# A minibinder along the strand edge of a histidine kinase

The starting design was a minibinder of 76 residues, modelled against a histidine kinase from Thermodesulfobacteriota, possibly just one domain of that protein.

Target sequence: MDLFQLREQFSRDGILMCFNGPFSHSIIEEIGIAIRNHLAAENIARMAVQDVFAVYIEMTQNARNYLTRRDISPAEAGSATIVIARRDEFYSVTSGNVILNDDVEQLRTRIDHIKAQAPDELKKLIRQQLRAEVQPGAMGAGIGLMEMAKRASGRLEYSVRPVDGRHSFFTLTAHI

Starting binder: MKKVIVLFELGVEDKNGEEFEAFLFLRVEVPEDATPEEIEEIALDLAKSFSKKEDEDYSIYFKYVSFFFLDDRERR

All structures and binding calls here came from prediction, and nothing was measured.

The binder's second strand paired with the target through backbone hydrogen bonds, joining binder residues Phe23, Phe25 and Arg27 to target residues Asn20, Cys18 and Leu16, respectively. On one side, the binder's Ile5, Phe25 and Phe68 met the target's N-terminal helix. On the other, its third and fourth strands reached the target's surface from Pro22 to Glu30. Each step was compared with the current lead, the best design up to that point.

## The edges of the interface

Step 1 put phenylalanine in place of the binder's Tyr58, and no effect on affinity was expected. Both rings packed against the target's Pro22 and Ser24, which suggested that the hydroxyl contributed little. The starting design remained the lead.

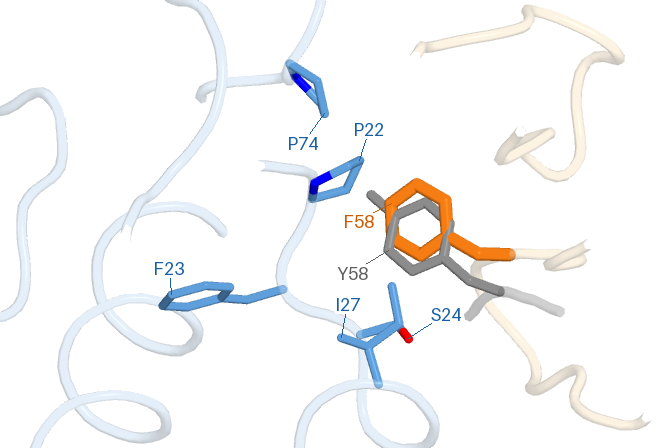
Phenylalanine in place of Tyr58 near target Pro22 and Ser24, with the old side chain gray, the new one orange and the target's residues blue. Each close-up shows one of several predicted models, with close polar atoms joined by dashes; only those that persist from model to model count as bonds in the text.

Step 2 tried threonine in place of the binder's Glu29, and honestly, the prediction looked like a wash. Glutamate had held a negative charge near the target's Glu42, whereas threonine hydrogen bonded to it. The tidier chemistry brought no clear gain, perhaps because water screened the original repulsion, and the swap was left behind.

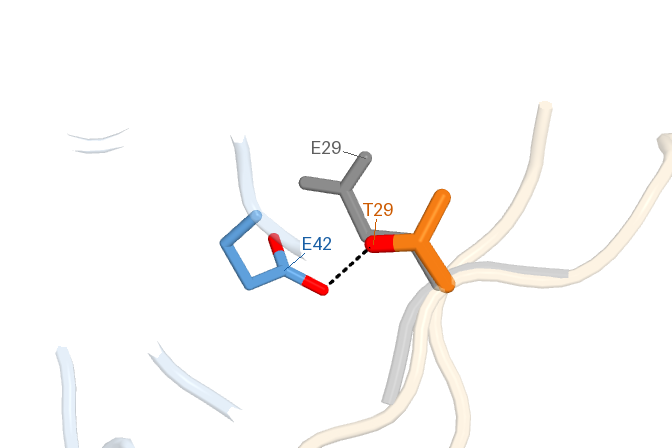
Threonine in place of Glu29, beside target Glu42.

For step 3, serine in place of the binder's Arg73, the predicted effect on binding was null. Neither residue at this loop position kept a steady contact with the target. The lead stayed the same.

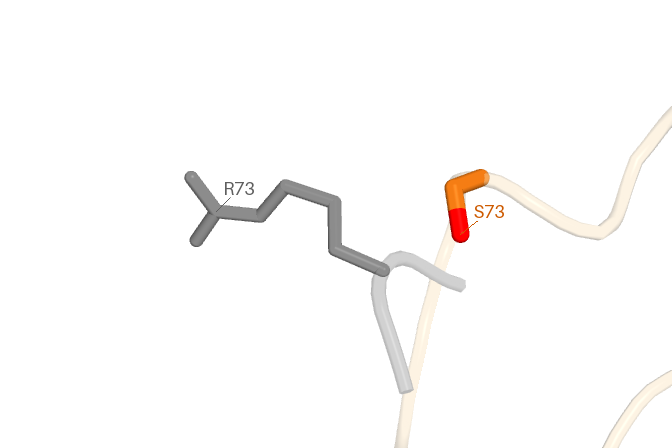
Serine in place of Arg73, with the old binder laid onto the new pose and no target residue close enough to draw.

## The paired strand and its flanks

When step 4 introduced asparagine in place of the binder's Leu24, serine in place of Phe50 and glutamate in place of Asp57, the predicted verdict was severe impairment. Leu24 had packed against the target's Met17 and Phe19, Phe50 had grazed target Ile31, and Asp57 had formed a salt bridge with target Arg64. The discarded variant could not be placed reliably. Making two hydrophobic side chains polar was a plausible cause, though the three swaps were not separated.

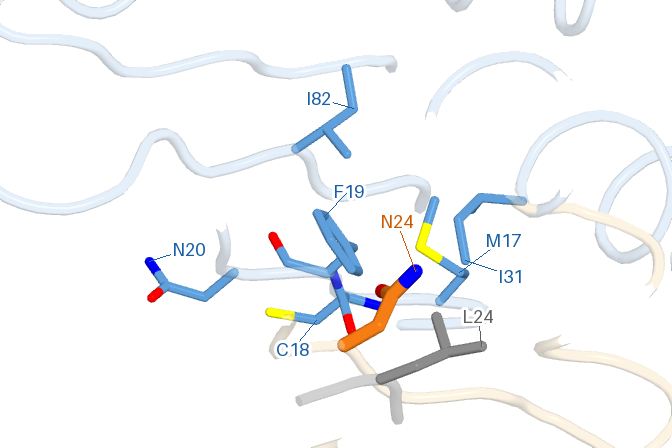
Asparagine in place of Leu24 near target Met17, Phe19 and Ile31, with the variant laid onto the earlier design's pose.

Step 5 combined methionine in place of the binder's Phe20, proline in place of Leu26 and methionine in place of Phe68, and the computed call was worse. The original residues had covered, respectively, the target's Pro74 and Ala75, its Met17, and its Leu3, Leu6 and Arg7. No dependable pose emerged, and the set was dropped. Proline lacks an amide hydrogen and fits poorly within a strand, so it may have distorted the pairing, but losing two aromatic rings could also have mattered.

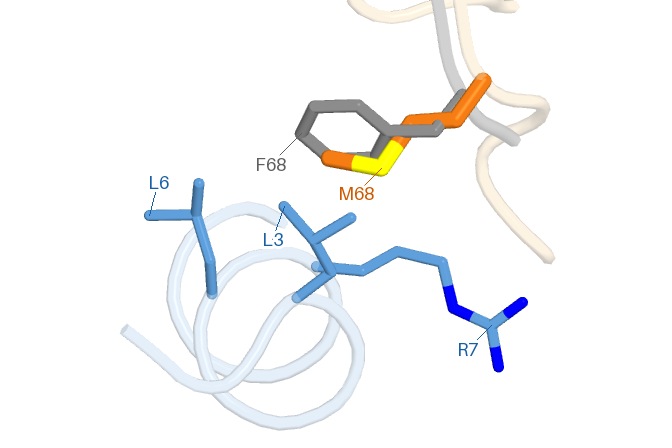
Methionine in place of Phe68, beside target Leu3, Leu6 and Arg7.

In step 6, asparagine in place of the binder's Ser49 and tyrosine in place of Asp55 seemed not to matter for predicted binding. Position 49 lost a faint contact with the target's Glu30. Asp55 had hydrogen bonded to target Ser26, while tyrosine lay against Ser26 and Glu30 and hydrogen bonded to the latter. One set of contacts apparently substituted for another, and neither swap was kept.

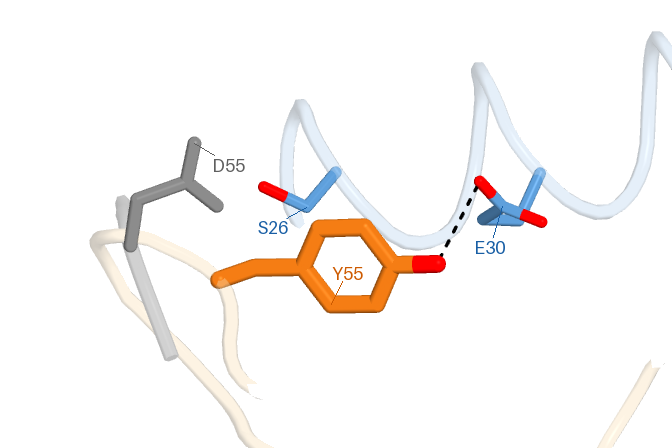
Tyrosine in place of Asp55, beside target Ser26 and Glu30.

Step 7 used asparagine in place of the binder's Asp57, with no effect on affinity expected. The neutral amide gave up the salt bridge to the target's Arg64 and found no steady replacement, so that ion pair appeared dispensable. The lead was unchanged.

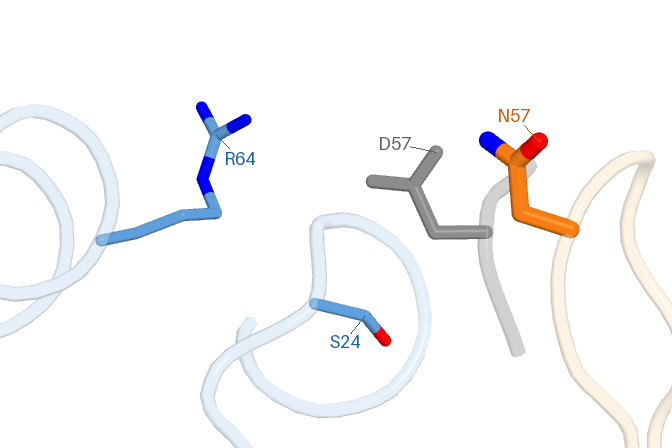
Asparagine in place of Asp57, near target Ser24 and Arg64.

Step 8 put phenylalanine in place of the binder's Arg27, tryptophan in place of Asp57 and threonine in place of Tyr58, and the mutant looked like a predicted setback. Arg27 had paired with and packed against the target's Leu16, hydrogen bonded through its backbone to His38 and formed a salt bridge with Glu42. The other swaps removed the charge facing target Arg64 and the ring on target Pro22. With no trustworthy pose, the loss could not be traced to one swap, and all were dropped.

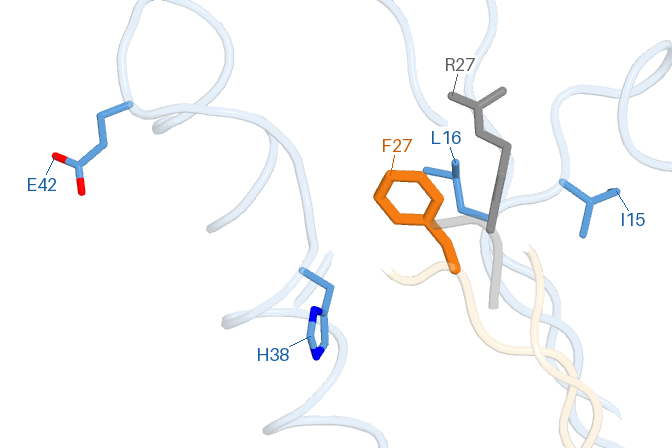
Phenylalanine in place of Arg27, near target Leu16, His38 and Glu42.

## Around the target's Asn20, Ile27 and Glu30

For step 9, leucine in place of the binder's Val12, glutamate in place of Phe23 and isoleucine in place of Leu46, the predicted effect on binding was strongly favorable. Leucine kept valine's contacts with the target's Pro22 and Ile27, and glutamate kept the backbone bond to target Asn20. Ile46 brushed target His38, where leucine had made no steady contact.

Elsewhere, the binder's Phe20 traded target Ala75 for Pro22, its Phe50 gained target Glu30, and its Glu54 backbone bonded to target Ser26, while its Arg27 lost the bond to target His38. The interface may have settled into a better fit, but no single swap could be credited. All three entered the current lead.

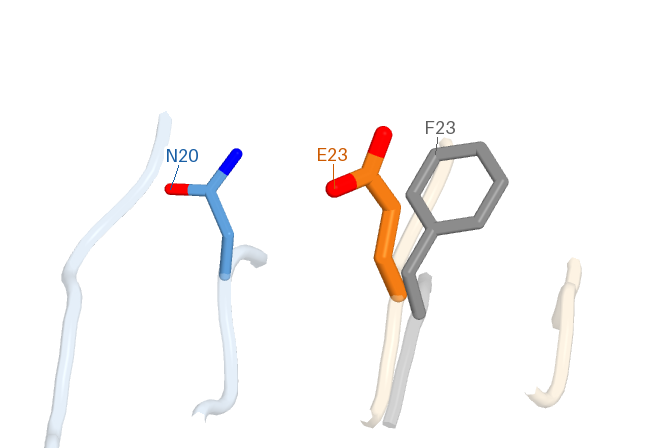
Glutamate in place of Phe23, beside target Asn20.

With isoleucine in place of the binder's Leu12, phenylalanine in place of Leu26 and glutamate in place of Asp55, step 10 drew a predicted verdict of heavy impairment. Position 12 kept the same partners, and Phe26 added the target's Ala34 to leucine's contacts with Met17 and His38. In the current lead, however, Asp55 had hydrogen bonded to target Ser24 and Ser26 and to the backbone of His25 and Ser26. The longer glutamate held none of these bonds. That loss was a likely contributor, although the binder's Phe20, Phe50 and Lys53 also lost packing. The set was rejected.

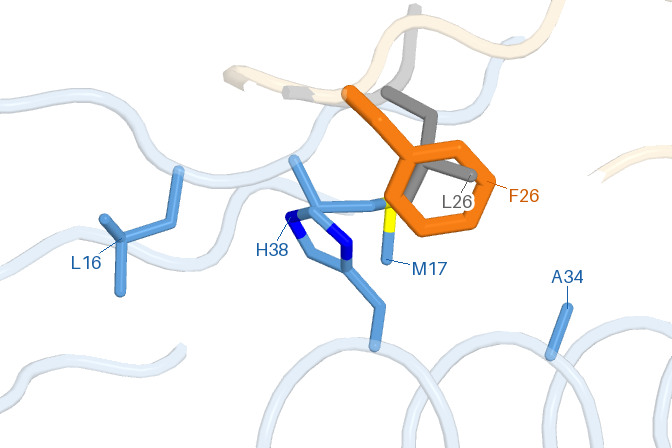
Phenylalanine in place of Leu26, near target Met17, Ala34 and His38.

Step 11 was glycine in place of the binder's Ser49, and the computed call was better. Both residues only skimmed the target's Glu30, so the contacts did not explain the gain from this helix position. Gly49 was carried forward.

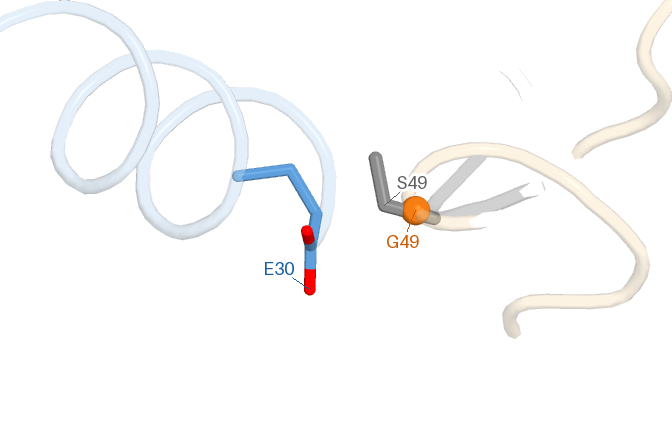
Glycine in place of Ser49, near target Glu30.

## Along the strands, from the target's Phe19 to Glu42

In step 12, aspartate in place of the binder's Ala22 and valine in place of Ile60 seemed to hurt predicted binding badly. Alanine had rested on the target's Phe19 and isoleucine on its Ile27, and the variant had no reliable placement. Burying a charge beside an aromatic ring is costly and could have been responsible, as could the shorter reach of valine. Neither was retained.

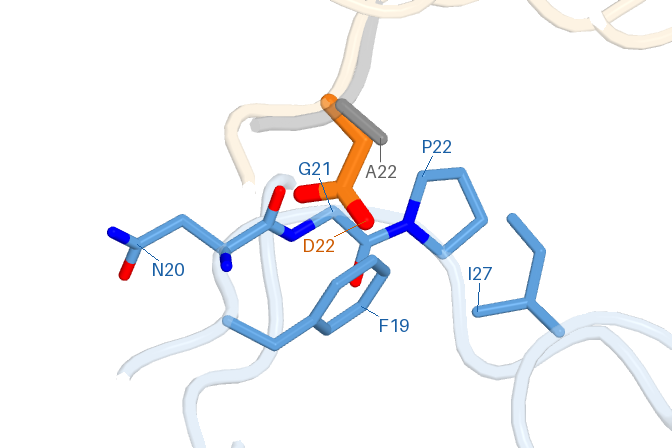
Aspartate in place of Ala22 near target Phe19 and Ile27, with the variant laid onto the earlier design's pose.

Step 13 brought phenylalanine in place of the binder's Ile5, serine in place of Glu23 and tyrosine in place of Glu56, and the expected effect on affinity was sharply detrimental. Phe5 added the target's Ile15 to the existing Phe10 contact, and Ser23 preserved the backbone bond to target Asn20. Tyr56 lost glutamate's salt bridge with target Arg64. The binder's Phe68 also came away from target Leu3, Leu6 and Arg7, despite new contacts by other residues nearby. The bulkier Phe5 may have disturbed that patch, though it was never tried alone. The lead stood.

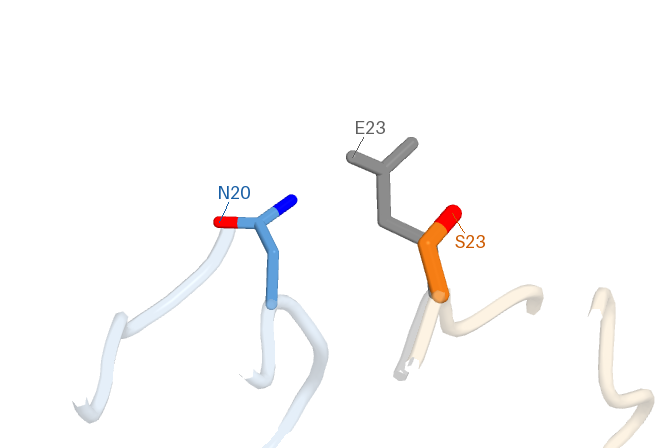
Serine in place of Glu23, beside target Asn20.

Step 14 paired serine in place of the binder's Ala22 with tyrosine in place of Arg27, and the prediction looked like a real improvement. Serine, small and uncharged, still rested on the target's Phe19. Tyrosine kept the backbone bond and packing with target Leu16, and lay against Glu42 where arginine had formed a salt bridge. That ion pair was evidently not required, and an aromatic ring could fit here despite step 8. Both swaps joined the current lead, with their separate contributions unknown.

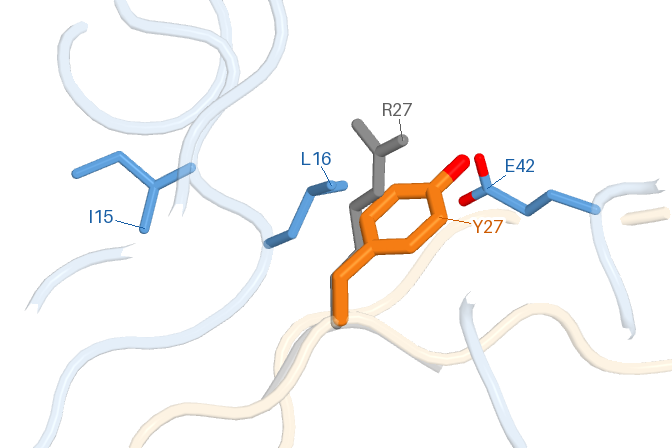
Tyrosine in place of Arg27, beside target Ile15, Leu16 and Glu42.

For step 15, arginine in place of the binder's Leu7 and glycine in place of Arg73, the computed effect on binding was negligible. Neither position held a steady target contact before or after. The binder's Phe20 regained target Ala75 without evident benefit, and the swaps were not adopted.

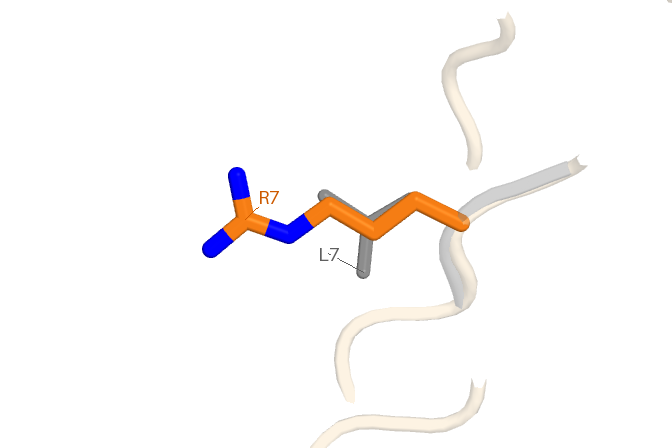
Arginine in place of Leu7, with no target residue close enough to draw.

When step 16 introduced isoleucine in place of the binder's Leu10, the predicted verdict was major impairment. Leucine had lightly touched the target's Phe19 and Ile27, while isoleucine packed against Phe19 alone. The binder's Glu23 lost its backbone bond and packing with target Asn20, and its Phe50 lost target Ile27 while gaining Ala34. Branching closer to the backbone may have crowded Phe19 and pried open that end of the strand pairing. Leu10 stayed.

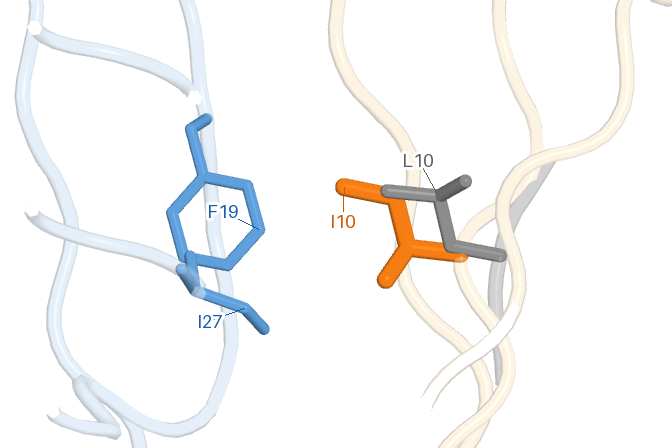
Isoleucine in place of Leu10, near target Phe19 and Ile27.

Step 17 was histidine in place of the binder's Leu24, and the computed call was far worse. Leucine had packed against the target's Met17, Phe19 and Ile31, but histidine retained only Phe19. The binder's Glu23, Val28 and Lys53 lost packing too. A flat, polar ring probably suited this hydrophobic surface poorly, in keeping with the loss when step 4 included asparagine here. The swap was rejected.

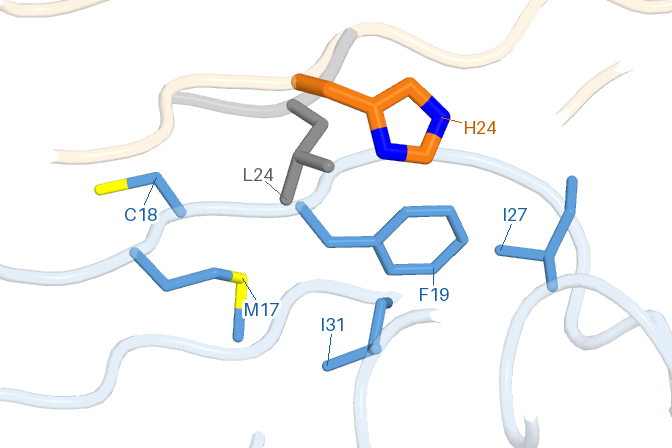
Histidine in place of Leu24, near target Met17, Phe19 and Ile31.

## What the target asked of a binder

The best design was the one from step 14, carrying Leu12, Ser22, Glu23, Tyr27, Ile46 and Gly49. It was predicted to bind far better than the start, with a confidently modelled interface.

Final binder: MKKVIVLFELGLEDKNGEEFESELFLYVEVPEDATPEEIEEIALDIAKGFSKKEDEDYSIYFKYVSFFFLDDRERR

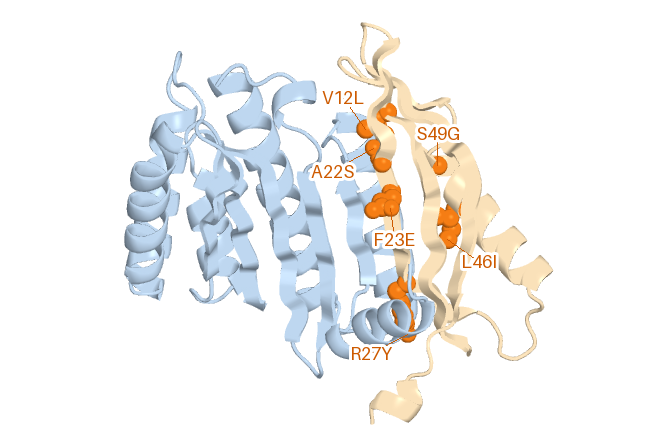
The whole final complex, with the target pale blue, the binder pale orange and the side chains that differ from the start as orange spheres.

The predictions favored an unbroken binder strand, with positions 23, 25 and 27 bonded to the backbone of the target's Asn20, Cys18 and Leu16. The clearest side-chain preferences were for leucine at binder positions 24 and 10, by the hydrophobic patch around target Phe19, where histidine and isoleucine, respectively, each brought a large predicted loss. The best model also had the binder's Leu12, Phe50 and Ile60 on target Ile27, its Phe20 and Tyr58 on target Pro22, and its Ile5, Phe25 and Phe68 on the target's N-terminal helix.

Glycine was favored at binder position 49. Evidence from combined swaps pointed, less firmly, to a small neutral residue at 22, glutamate at 23, tyrosine at 27 and a short aspartate at 55 for the target's Ser24 to Ser26. The same kind of evidence argued against proline in the paired strand, a charge against target Phe19 and extra bulk at binder position 5. Adjusting peripheral charges at binder positions 29, 57 and 73 made little predicted difference, so the predictions favored attending first to the strand pairing and the close hydrophobic fit beside it.